User: The target is an HPt domain-containing protein from a Bacteroidota bacterium, possibly one domain of it.
Target sequence: MGVINKVQFTETFQYFDNEIVVEIIDIFLNEYPKRIEDLTKSINDVDYDNLKFNSHSIKGVIANFVAPDVEHQAKELEMMGSEKNMDGVNELFESFKISSAALVEELRELKEQYI
Starting antibody Fv, each chain numbered sequentially: VH: QVQLQQSDAELVKPGASVKISCKASGYFPTVDQMHWVKQKPEQGLEWIGYIILLIDKPKYNEKFKGKATLTADKSSSTAYMQLNSLTSEDSAVYFCKMIIKSYWGQGTTLTVSS VL: DIVMTQSQKFMSTSLGNRVSVTCKASQNVGNRLAWFQQKPGQSPKTLIYSATNRHSGVPDRFTGSGSGTDFTLTINNVQSEDLAEYFCQQEYKYPLTFGGGTKLEIK

This is the structural model for those sequences.
């Protein structure tokens, strides 16, 4: 139903105090608007190096929360930067913004289980 | 697939300090905790504490508070443990270990000798 | 502190036999128990996590069982390379604590 693999999320975070899980989630939630802004700028400027770098970075953070479809889209954006090929990037990025926003909302809901 | 590489063995004098490093490479979640474990030859394993690489936030076994200081450098995926006011009781092999991925470093032997 | 007890410090067996290493927690730790193998002069290697799950690359002759307070590592068809010390660790409550270890010898 959602984008997070809830079983694997629970397995990852079983080692953490609840307050730390909340802190980790909040770090991503607070950084998310800037990360989208940086990706937007990379695409608008046709900046392959920063598209690769920023996509790689957000991919790693998304992986912590076990959202494989969202992570895959970030990897596709990273590959476009690596391959210096922006064909279809706007459609991919719009889809990624939708799925990553869903991840953000799912994390807000999950965070309540740890407060 | 994760490799943890620890710094080389240390021979130090009583009262000194030492800083042991543990560099992580390969695929691992950045939220993983880097744990530190002490092993003396005739004694078992003792948990010292951990640090979360992502947020540089340590947690300590009460027994080791004041003895050990844990830090991290997220950009290099490296954790550090500083041991202070060394005595012969601190002579041991020290291991780092990630907990989510459950991989161990190779160990760092510390010898405290006058 | 949760005390982890491995009542057998030494065990001897023959090649091909089945061996069970036991670990008892002083409190309920759920399934938050790991098993490690340490060969002489080496770092520990994770065998089992979450009481029953084999870590990557661990042969299926190693099985973990139990929950709560009583845990068992079973080694089927013991091989010469299984000569090692085996430790349990609870990962449920700080401070994390280890069993005293069980040294497996092969006759």
């Amino acid at each position: 139903m959602g984008v997070i693999n809830k079983v694997q999320f629970t397995e990852t975070f079983q080692y953490f105090d609840n307050e730390i899980v909340v802190e980790i989630i909040d770090i991503f939630l607070n950084e998310y608007p800037k990360r989208i802004e940086d990706l937007t700028k990379s695409i608008n400027d046709v900046d392959y190096d920063n598209l690769k770098f920023n996509s790689h970075s957000i991919k790693g953070v998304i992986a912590n929360f076990v959202a494989p479809d969202v992570e895959h889209q970030a990897k596709e954006l990273e590959m476009m930067g690596s391959e210096k090929n922006m064909d279809g990037v706007n459609e991919l990025f719009e889809s990624f913004k939708i799925s990553s926003a869903a991840l953000v909302e799912e994390l807000r809901e999950l965070k309540e289980q740890y407060i | 697939q994760v490799q943890l590489q620890q710094s080389d063995a240390e021979l130090v004098k009583p009262g000194a300090s030492v800083k042991i490093s543990c560099k992580a490479s390969g695929y691992f979640p950045t939220v993983d905790q880097m744990h530190w474990v002490k092993q003396k030859p005739e004694q078992g394993l003792e948990w010292i504490g951990y640090i979360i690489l992502l947020i540089d936030k340590p947690k300590y076994n009460e027994k080791f508070k004041g003895k050990a200081t844990l830090t991290a450098d997220k950009s290099s995926s490296t954790a550090y443990m500083q041991l202070n006011s060394l005595t012969s009781e601190d002579s041991a092999v020290y291991f780092c270990k990630m907990i989510i991925k459950s991989y161990w470093g190779q160990g760092t032997t510390l010898t405290v000798s006058s | 502190d949760i005390v982890m007890t491995q009542s057998q410090k030494f065990m001897s067996t023959s090649l091909g036999n089945r061996v069970s290493v036991t670990c008892k927690a002083s409190q309920n730790v759920g399934n938050r128990l790991a098993w490690f193998q340490q060969k002489p002069g080496q770092s520990p290697k994770t065998l089992i996590y979450s009481a029953t799950n084999r870590h990557s690359g661990v042969p299926d002759r190693f099985t973990g069982s139990g929950s709560g307070t009583d845990f068992t590592l079973t080694i089927n068809n013991v091989q010469s390379e299984d000569l090692a010390e085996y430790f349990c660790q609870q990962e449920y409550k700080y401070p994390l604590t280890f069993g005293g270890g069980t040294k497996l010898e092969i006759k």
No one has measured binding here; the structures and the outcomes alike come from computer prediction. Take heavy Q33L, in CDR-H1. Is this variant predicted to be the better binder?

Expert: No, it is predicted worse than the starting design. The side chain of heavy Q33 hydrogen-bonds to the backbone of target Y15 and rests against target F16. L33 lies against both Y15 and F16, but its nonpolar side chain cannot hydrogen-bond, which is the likely cost. Q33 stays.

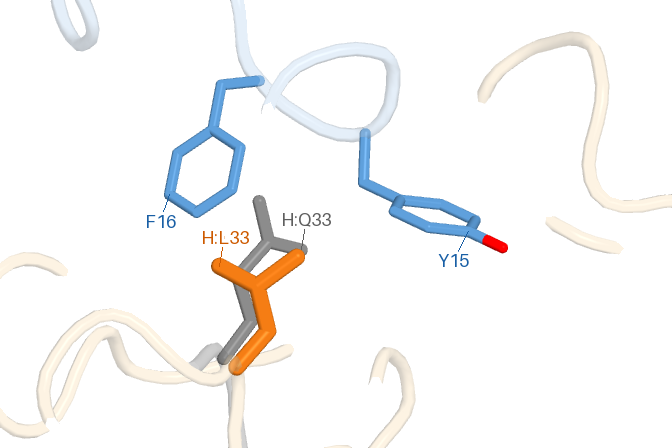
Heavy Q33L beside target Y15 and F16, with the old side chain in gray, the new one in orange and the target in blue. Throughout, dashed lines are the polar contacts of just the one model drawn; some don't hold up in repeat predictions, and the text doesn't count them.

User: Next come four heavy-chain substitutions together: Y27L/I52F/L54P/I100V, in CDR-H1, CDR-H2 (two) and CDR-H3. Do they favour predicted binding or disfavour it?

Expert: They disfavour it strongly in the prediction. F52 reaches target F16, I20 and I24, where I52 met only F16. But L27 loses Y27's slight contact with A63 and E71, P54 loses L54's packing against I24, and V100 leaves F16 for T12 and Y15. Heavy T30 also loses its hydrogen bonds to N64, and K57 its contact with I20, while light E91 gains a hydrogen bond to Y15. Lost contacts probably outweigh gains, but no single substitution can be blamed. None is kept.

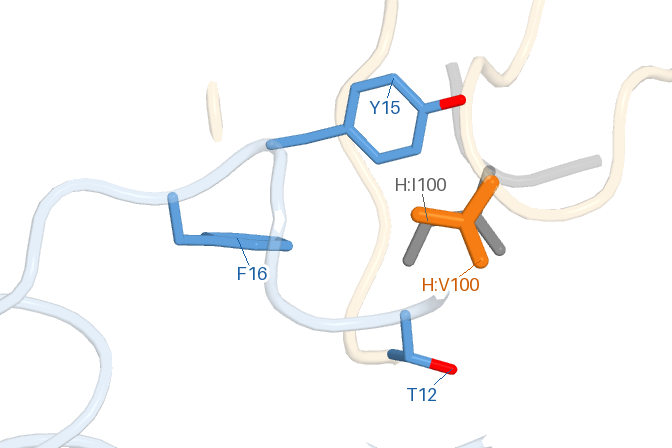
Heavy I100V, one of the four substitutions, near target T12, Y15 and F16.

User: Now the light chain: R32L in CDR-L1. Where does it stand against the best design so far in predicted binding?

Expert: Ahead of it, by prediction. The R32 side chain hydrogen-bonds to the backbone of target Q14 and also lies against that residue. L32 keeps only the packing. The contacts alone don't explain the gain; perhaps burying arginine's charge costs more than its hydrogen bond returns. L32 is carried forward.

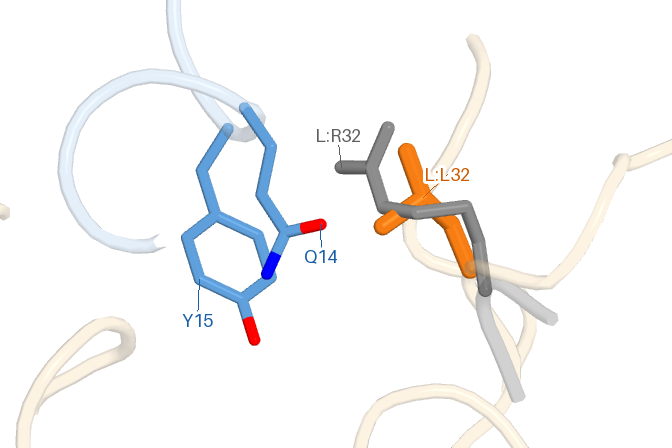
Light R32L near target Q14 and Y15.

User: With L32 in place, consider heavy P29S/I55T and light L32N/Y49F. Is this design predicted to be the better binder?

Expert: No, it is predicted far worse. S29 trades P29's packing against target N64 for a hydrogen bond to it. I55 sits firmly on I27, but T55 only grazes E23 and I27. N32 has a weaker hold on Q14 than L32, and framework residue 49 makes slight contact with Y15 either way. The backbone hydrogen bonds from heavy T30 and V31 to N64 disappear, though K57 now packs against E23. Swapping nonpolar side chains for polar ones may hurt, but the four effects can't be separated. All four are dropped.

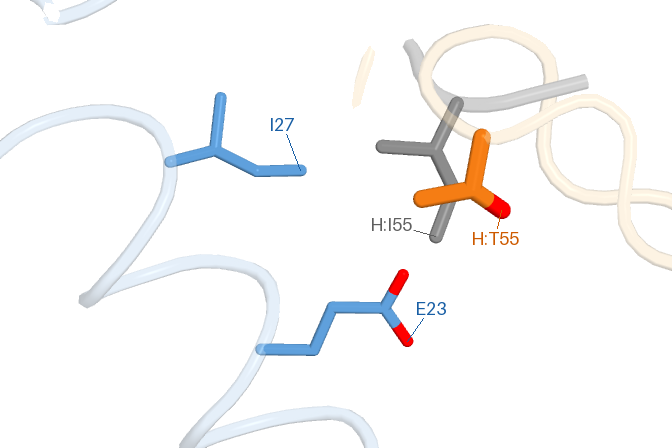
Heavy I55T near target E23 and I27.

User: What about two CDR-H1 substitutions, heavy Y27I/Q33F? Do they favour predicted binding?

Expert: They are predicted to disfavour it, by a large margin. In the best design so far, Y27 hydrogen-bonds to target E71, and the Q33 side chain does so to the backbone of Y15 while resting on F16. The model gives no trustworthy placement for the new pair, so their contacts can't be read. Neither new side chain can hydrogen-bond, a plausible part of the problem. Y27 and Q33 remain.

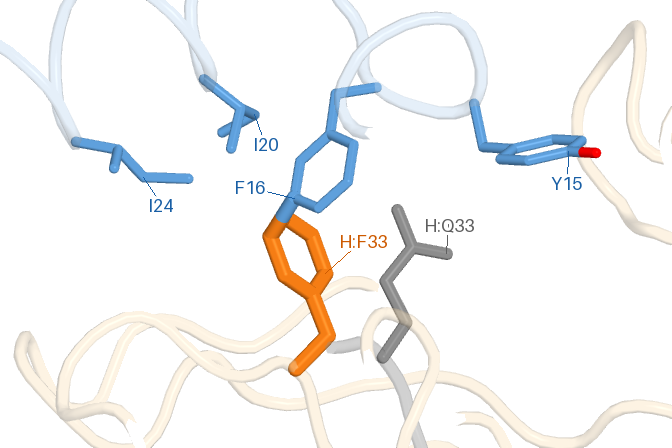
Heavy Q33F near target Y15, F16, I20 and I24.

User: Light S50 is in CDR-L2. Where does S50Y stand against the best design so far in predicted binding?

Expert: Behind it, according to the prediction. S50 hydrogen-bonds to target Q14. Y50 keeps that bond, adds another to the backbone of E11, and packs against E11 and Y15. Heavy V31 also gains contact with F16, and light Y94 a hydrogen bond to the backbone of Y15. The contact list therefore doesn't explain the loss; tyrosine's bulk may carry a cost the list doesn't show. S50 stays.

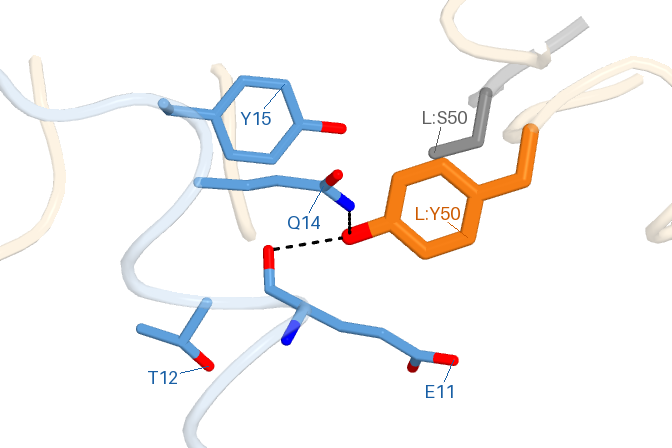
Light S50Y near target E11, T12, Q14 and Y15.

User: Three neighbours in CDR-H1 and one residue in CDR-L1 change next: heavy P29L/T30D/V31I with light N31T. Is this variant predicted to be the better binder?

Expert: Yes, it is predicted better. L29 covers target A63 as well as N64, where P29 met only N64. D30 keeps a hydrogen bond to N64 but not T30's additional backbone one. I31 holds V31's packing against F13, I24 and N64 without its backbone hydrogen bond. Light T31 loses N31's faint contact with Q14, and heavy Y27 loses its bond to E71. Larger nonpolar side chains at 29 and 31 may help, but the credit belongs to the group. All four are carried forward.

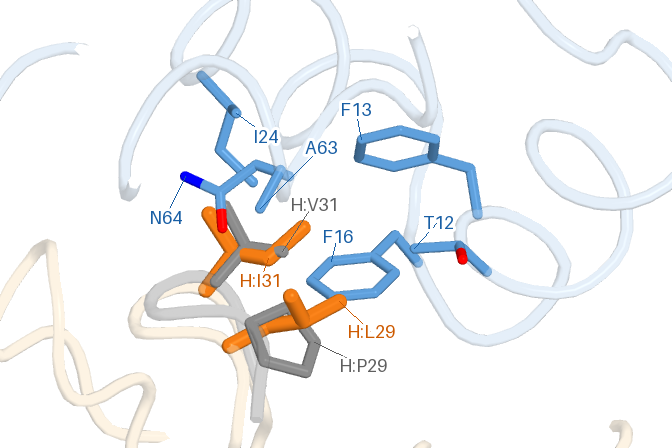
Heavy P29L and V31I near target T12, F13, F16, I24, A63 and N64.

User: From there, heavy K57L/I100T changes CDR-H2 and CDR-H3. Does the pair favour predicted binding or disfavour it?

Expert: It disfavours it, with a large predicted drop. K57 forms a salt bridge with target E23 and packs against I20; L57 keeps only the I20 contact. I100 sits on F16, whereas T100 turns up against Y15. Losing the charge pairing with E23 is a likely contributor, though the pair doesn't isolate it. K57 and I100 stay.

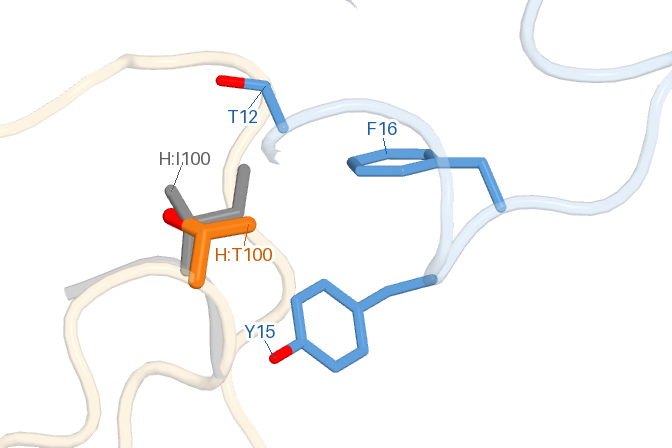
Heavy I100T near target T12, Y15 and F16.

User: Heavy I55L/I100S touches the same two loops. Where does it stand against the best design so far in predicted binding?

Expert: Far behind, the model suggests. I55 packs against target E23, while L55 spreads faint contacts over I20, E23, I24 and I27. S100 gives up I100's place on F16 for a slight touch on Y15. Light Y94 gains a hydrogen bond to the backbone of Y15, evidently without rescuing the design. Small, polar serine is probably a poor partner for F16, but the two changes came together. Neither is kept.

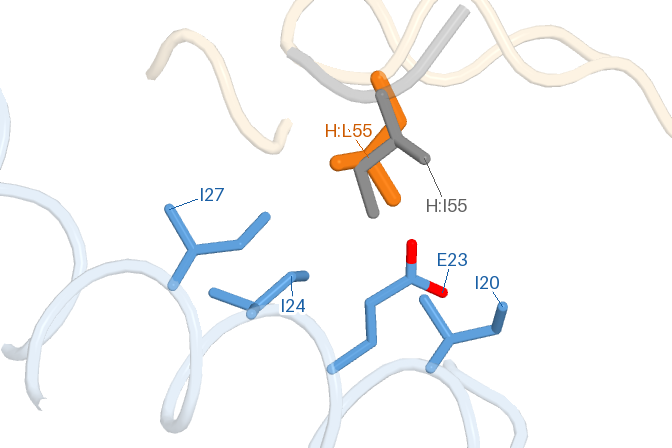
Heavy I55L near target I20, E23, I24 and I27.

User: Now heavy K101A in CDR-H3 with light E91Q in CDR-L3. Is this design predicted to be the better binder?

Expert: Yes, predicted better. Neither K101 nor A101 has a steady contact with the target, and both E91 and Q91 pack against target Y15. The contacts don't explain the gain. Each substitution removes a charge, which may matter, but the pair can't show which one helps. Both are carried forward.

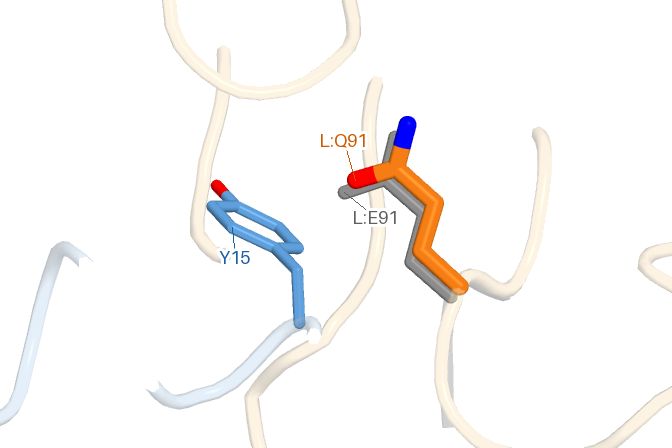
Light E91Q beside target Y15.

User: Back in CDR-H2, does heavy L54D/I55P favour predicted binding?

Expert: No, it is predicted to disfavour it. Position 54 has no steady target contact before or after. I55 covers target E23, I24 and I27; P55 keeps only the two isoleucines. Heavy K59 gains a salt bridge with D17, but L29 loses its packing against N64 and D30 its hydrogen bond there. The weakened contacts at N64 and E23 may outweigh the new salt bridge. L54 and I55 stay.

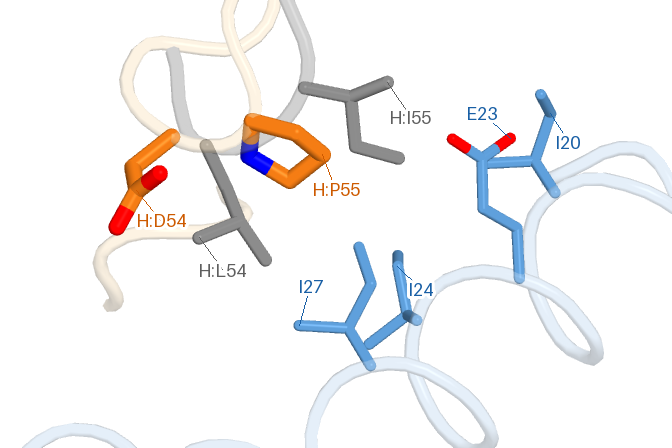
Heavy L54D and I55P near target I20, E23, I24 and I27.

User: Heavy D30E keeps the charge in CDR-H1 but lengthens the side chain. Where does it stand against the best design so far in predicted binding?

Expert: About level, as predicted. D30 hydrogen-bonds to target N64; with E30, the bond to N64 comes from the binder's backbone instead. L29 loses its packing against N64. Keeping some hydrogen bond to N64 may be why little changes. With no clear gain, D30 is retained.

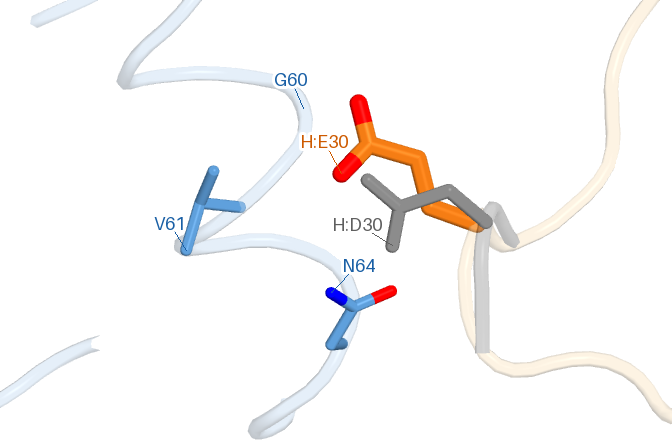
Heavy D30E near target G60, V61 and N64.

User: Next door, heavy I31F offers a larger nonpolar side chain. Is it predicted to be the better binder?

Expert: No, it is predicted far worse. I31 packs against target F13, I24 and N64. F31 touches all three plus T12 and F16, yet L29 loses A63 and D30 loses its hydrogen bond to N64. The bulkier ring probably disturbs its neighbours more than its own contacts repay. I31 stays.

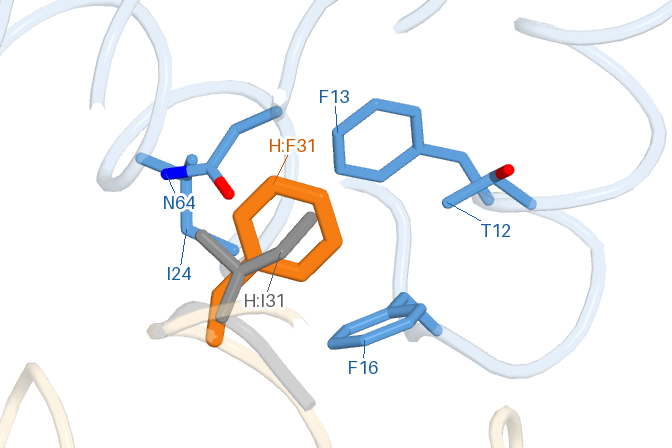
Heavy I31F near target T12, F13, F16, I24 and N64.

User: Two light-chain substitutions now, L32H/Y94H, in CDR-L1 and CDR-L3. Do they favour predicted binding or disfavour it?

Expert: Neither, it seems from the prediction. L32 packs against target Q14 and Y15; H32 gives up Y15 but adds a hydrogen bond to Q14. Y94 lightly touches Y15 and D17, and H94 only D17. Heavy K59 gains a salt bridge with D17. These gains and losses may roughly cancel. The best design so far keeps L32 and Y94.

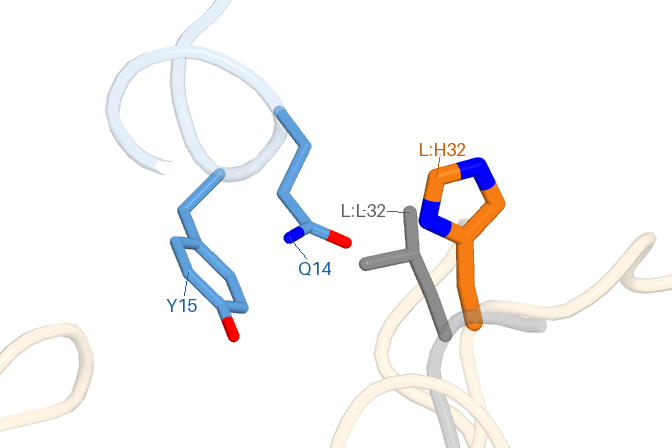
Light L32H near target Q14 and Y15.

User: Consider heavy D30G/I55D with light L32I/Y94F. Where does this design stand against the best so far in predicted binding?

Expert: Far behind, by prediction. The residues being replaced give a hydrogen bond to target N64 (D30), packing against E23, I24 and I27 (I55), packing against Q14 and Y15 (L32), and a light touch on Y15 and D17 (Y94). The model can't place the new version reliably, so no replacement contacts can be described. D55 would bring a negative charge towards E23, a plausible liability, but four changes came at once. None is kept.

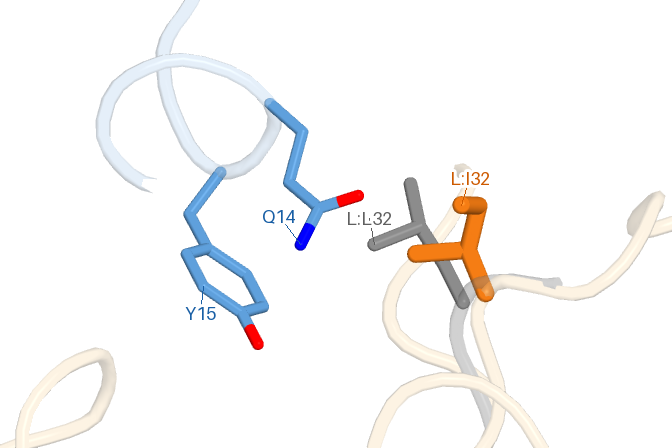
Light L32I near target Q14 and Y15, with the variant laid onto the earlier design's pose.

User: What of heavy D56N/I100L with light Y92K/Y94H? Is it predicted to be the better binder?

Expert: No, it is predicted comparable. L100 keeps target F16 and adds T12 and Y15. Positions 56 and 92 have no steady contact before or after, and H94 keeps only Y94's light touch on D17. Elsewhere, heavy L54 gains I24 and K59 a salt bridge with D17, while I55 loses E23. Light S50 switches its hydrogen bond from Q14 to Y15. Leucine, also large and nonpolar, probably suits F16 much as isoleucine does. The best design so far is unchanged.

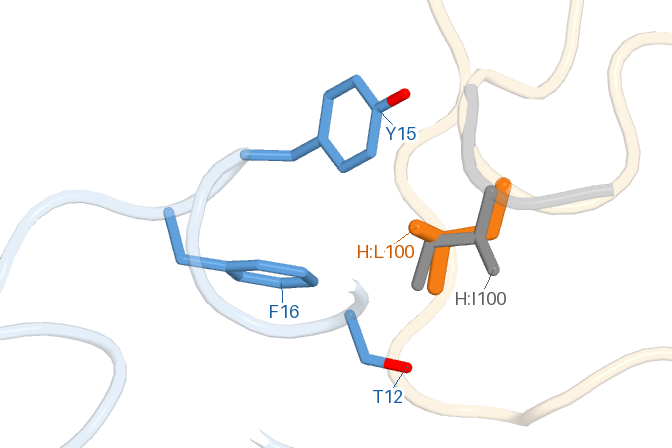
Heavy I100L near target T12, Y15 and F16.

User: And heavy D30F with light L32R, both in first CDR loops: does the pair favour predicted binding?

Expert: It is predicted to disfavour it. F30 only brushes target N64, losing D30's hydrogen bond. R32 regains a side-chain hydrogen bond to the backbone of Q14 and still packs there, but gives up Y15. Phenylalanine's inability to hydrogen-bond through its side chain may contribute, though the two effects remain joined. D30 and L32 stay.

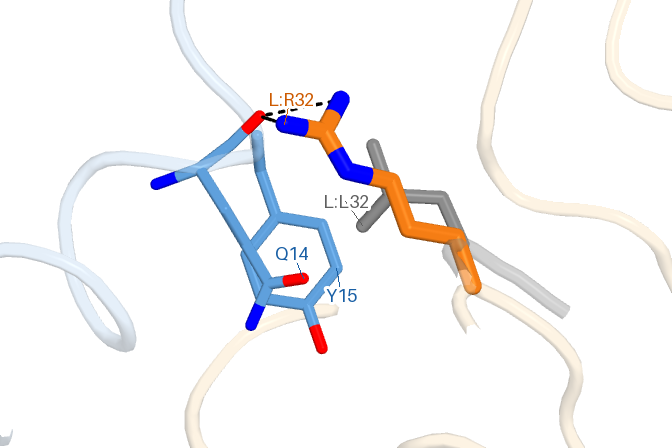
Light L32R near target Q14 and Y15.

User: Which design finishes best, and what does this target want from a binder?

Expert: The best is the one carrying heavy P29L/T30D/V31I/K101A and light N31T/R32L/E91Q, predicted far better than the start.
Final sequences: VH: QVQLQQSDAELVKPGASVKISCKASGYFLDIDQMHWVKQKPEQGLEWIGYIILLIDKPKYNEKFKGKATLTADKSSSTAYMQLNSLTSEDSAVYFCKMIIASYWGQGTTLTVSS VL: DIVMTQSQKFMSTSLGNRVSVTCKASQNVGTLLAWFQQKPGQSPKTLIYSATNRHSGVPDRFTGSGSGTDFTLTINNVQSEDLAEYFCQQQYKYPLTFGGGTKLEIK

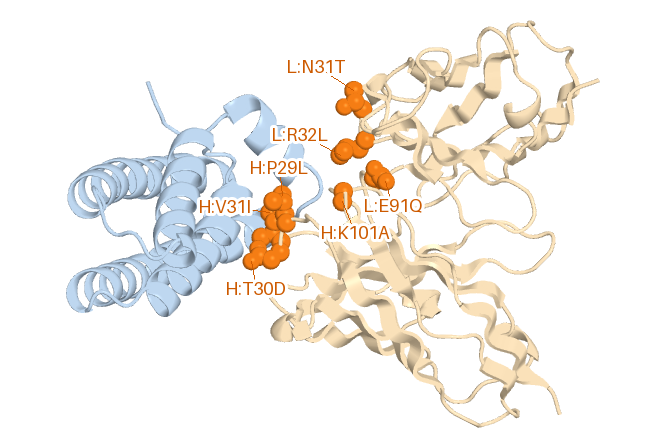
The whole final complex, target in pale blue and binder in pale orange, with side chains that differ from the start as orange spheres.

The predictions favour a mostly nonpolar heavy-chain surface with a few well-placed polar groups. At heavy 33, they favour glutamine, which bonds to the backbone of target Y15; leucine alone is worse, and phenylalanine fails in a pair. Heavy 31 suits isoleucine against F13 and I24, while phenylalanine alone is far worse. Heavy 30 wants an acid near N64: aspartate and glutamate are about equal.

Other lessons are less certain because changes came together. Heavy 55 seems to want isoleucine over E23, I24 and I27, since every design replacing it falls behind. Heavy 100 seems to want a large nonpolar side chain on F16: leucine appears in a comparable design, but valine, threonine and serine only in far worse ones. Heavy K57 is worth keeping for its salt bridge with E23, and leucine at heavy 29 for its cover of A63 and N64.

On the light chain, leucine at 32 is predicted to beat arginine, and serine at 50 to beat tyrosine. Glutamine at 91 sits well against Y15, though its own share of the gain is unknown. Avoid trading away the hydrogen bond at heavy 33 or crowding heavy 31 and light 50, and don't take a longer contact list as proof of stronger predicted binding.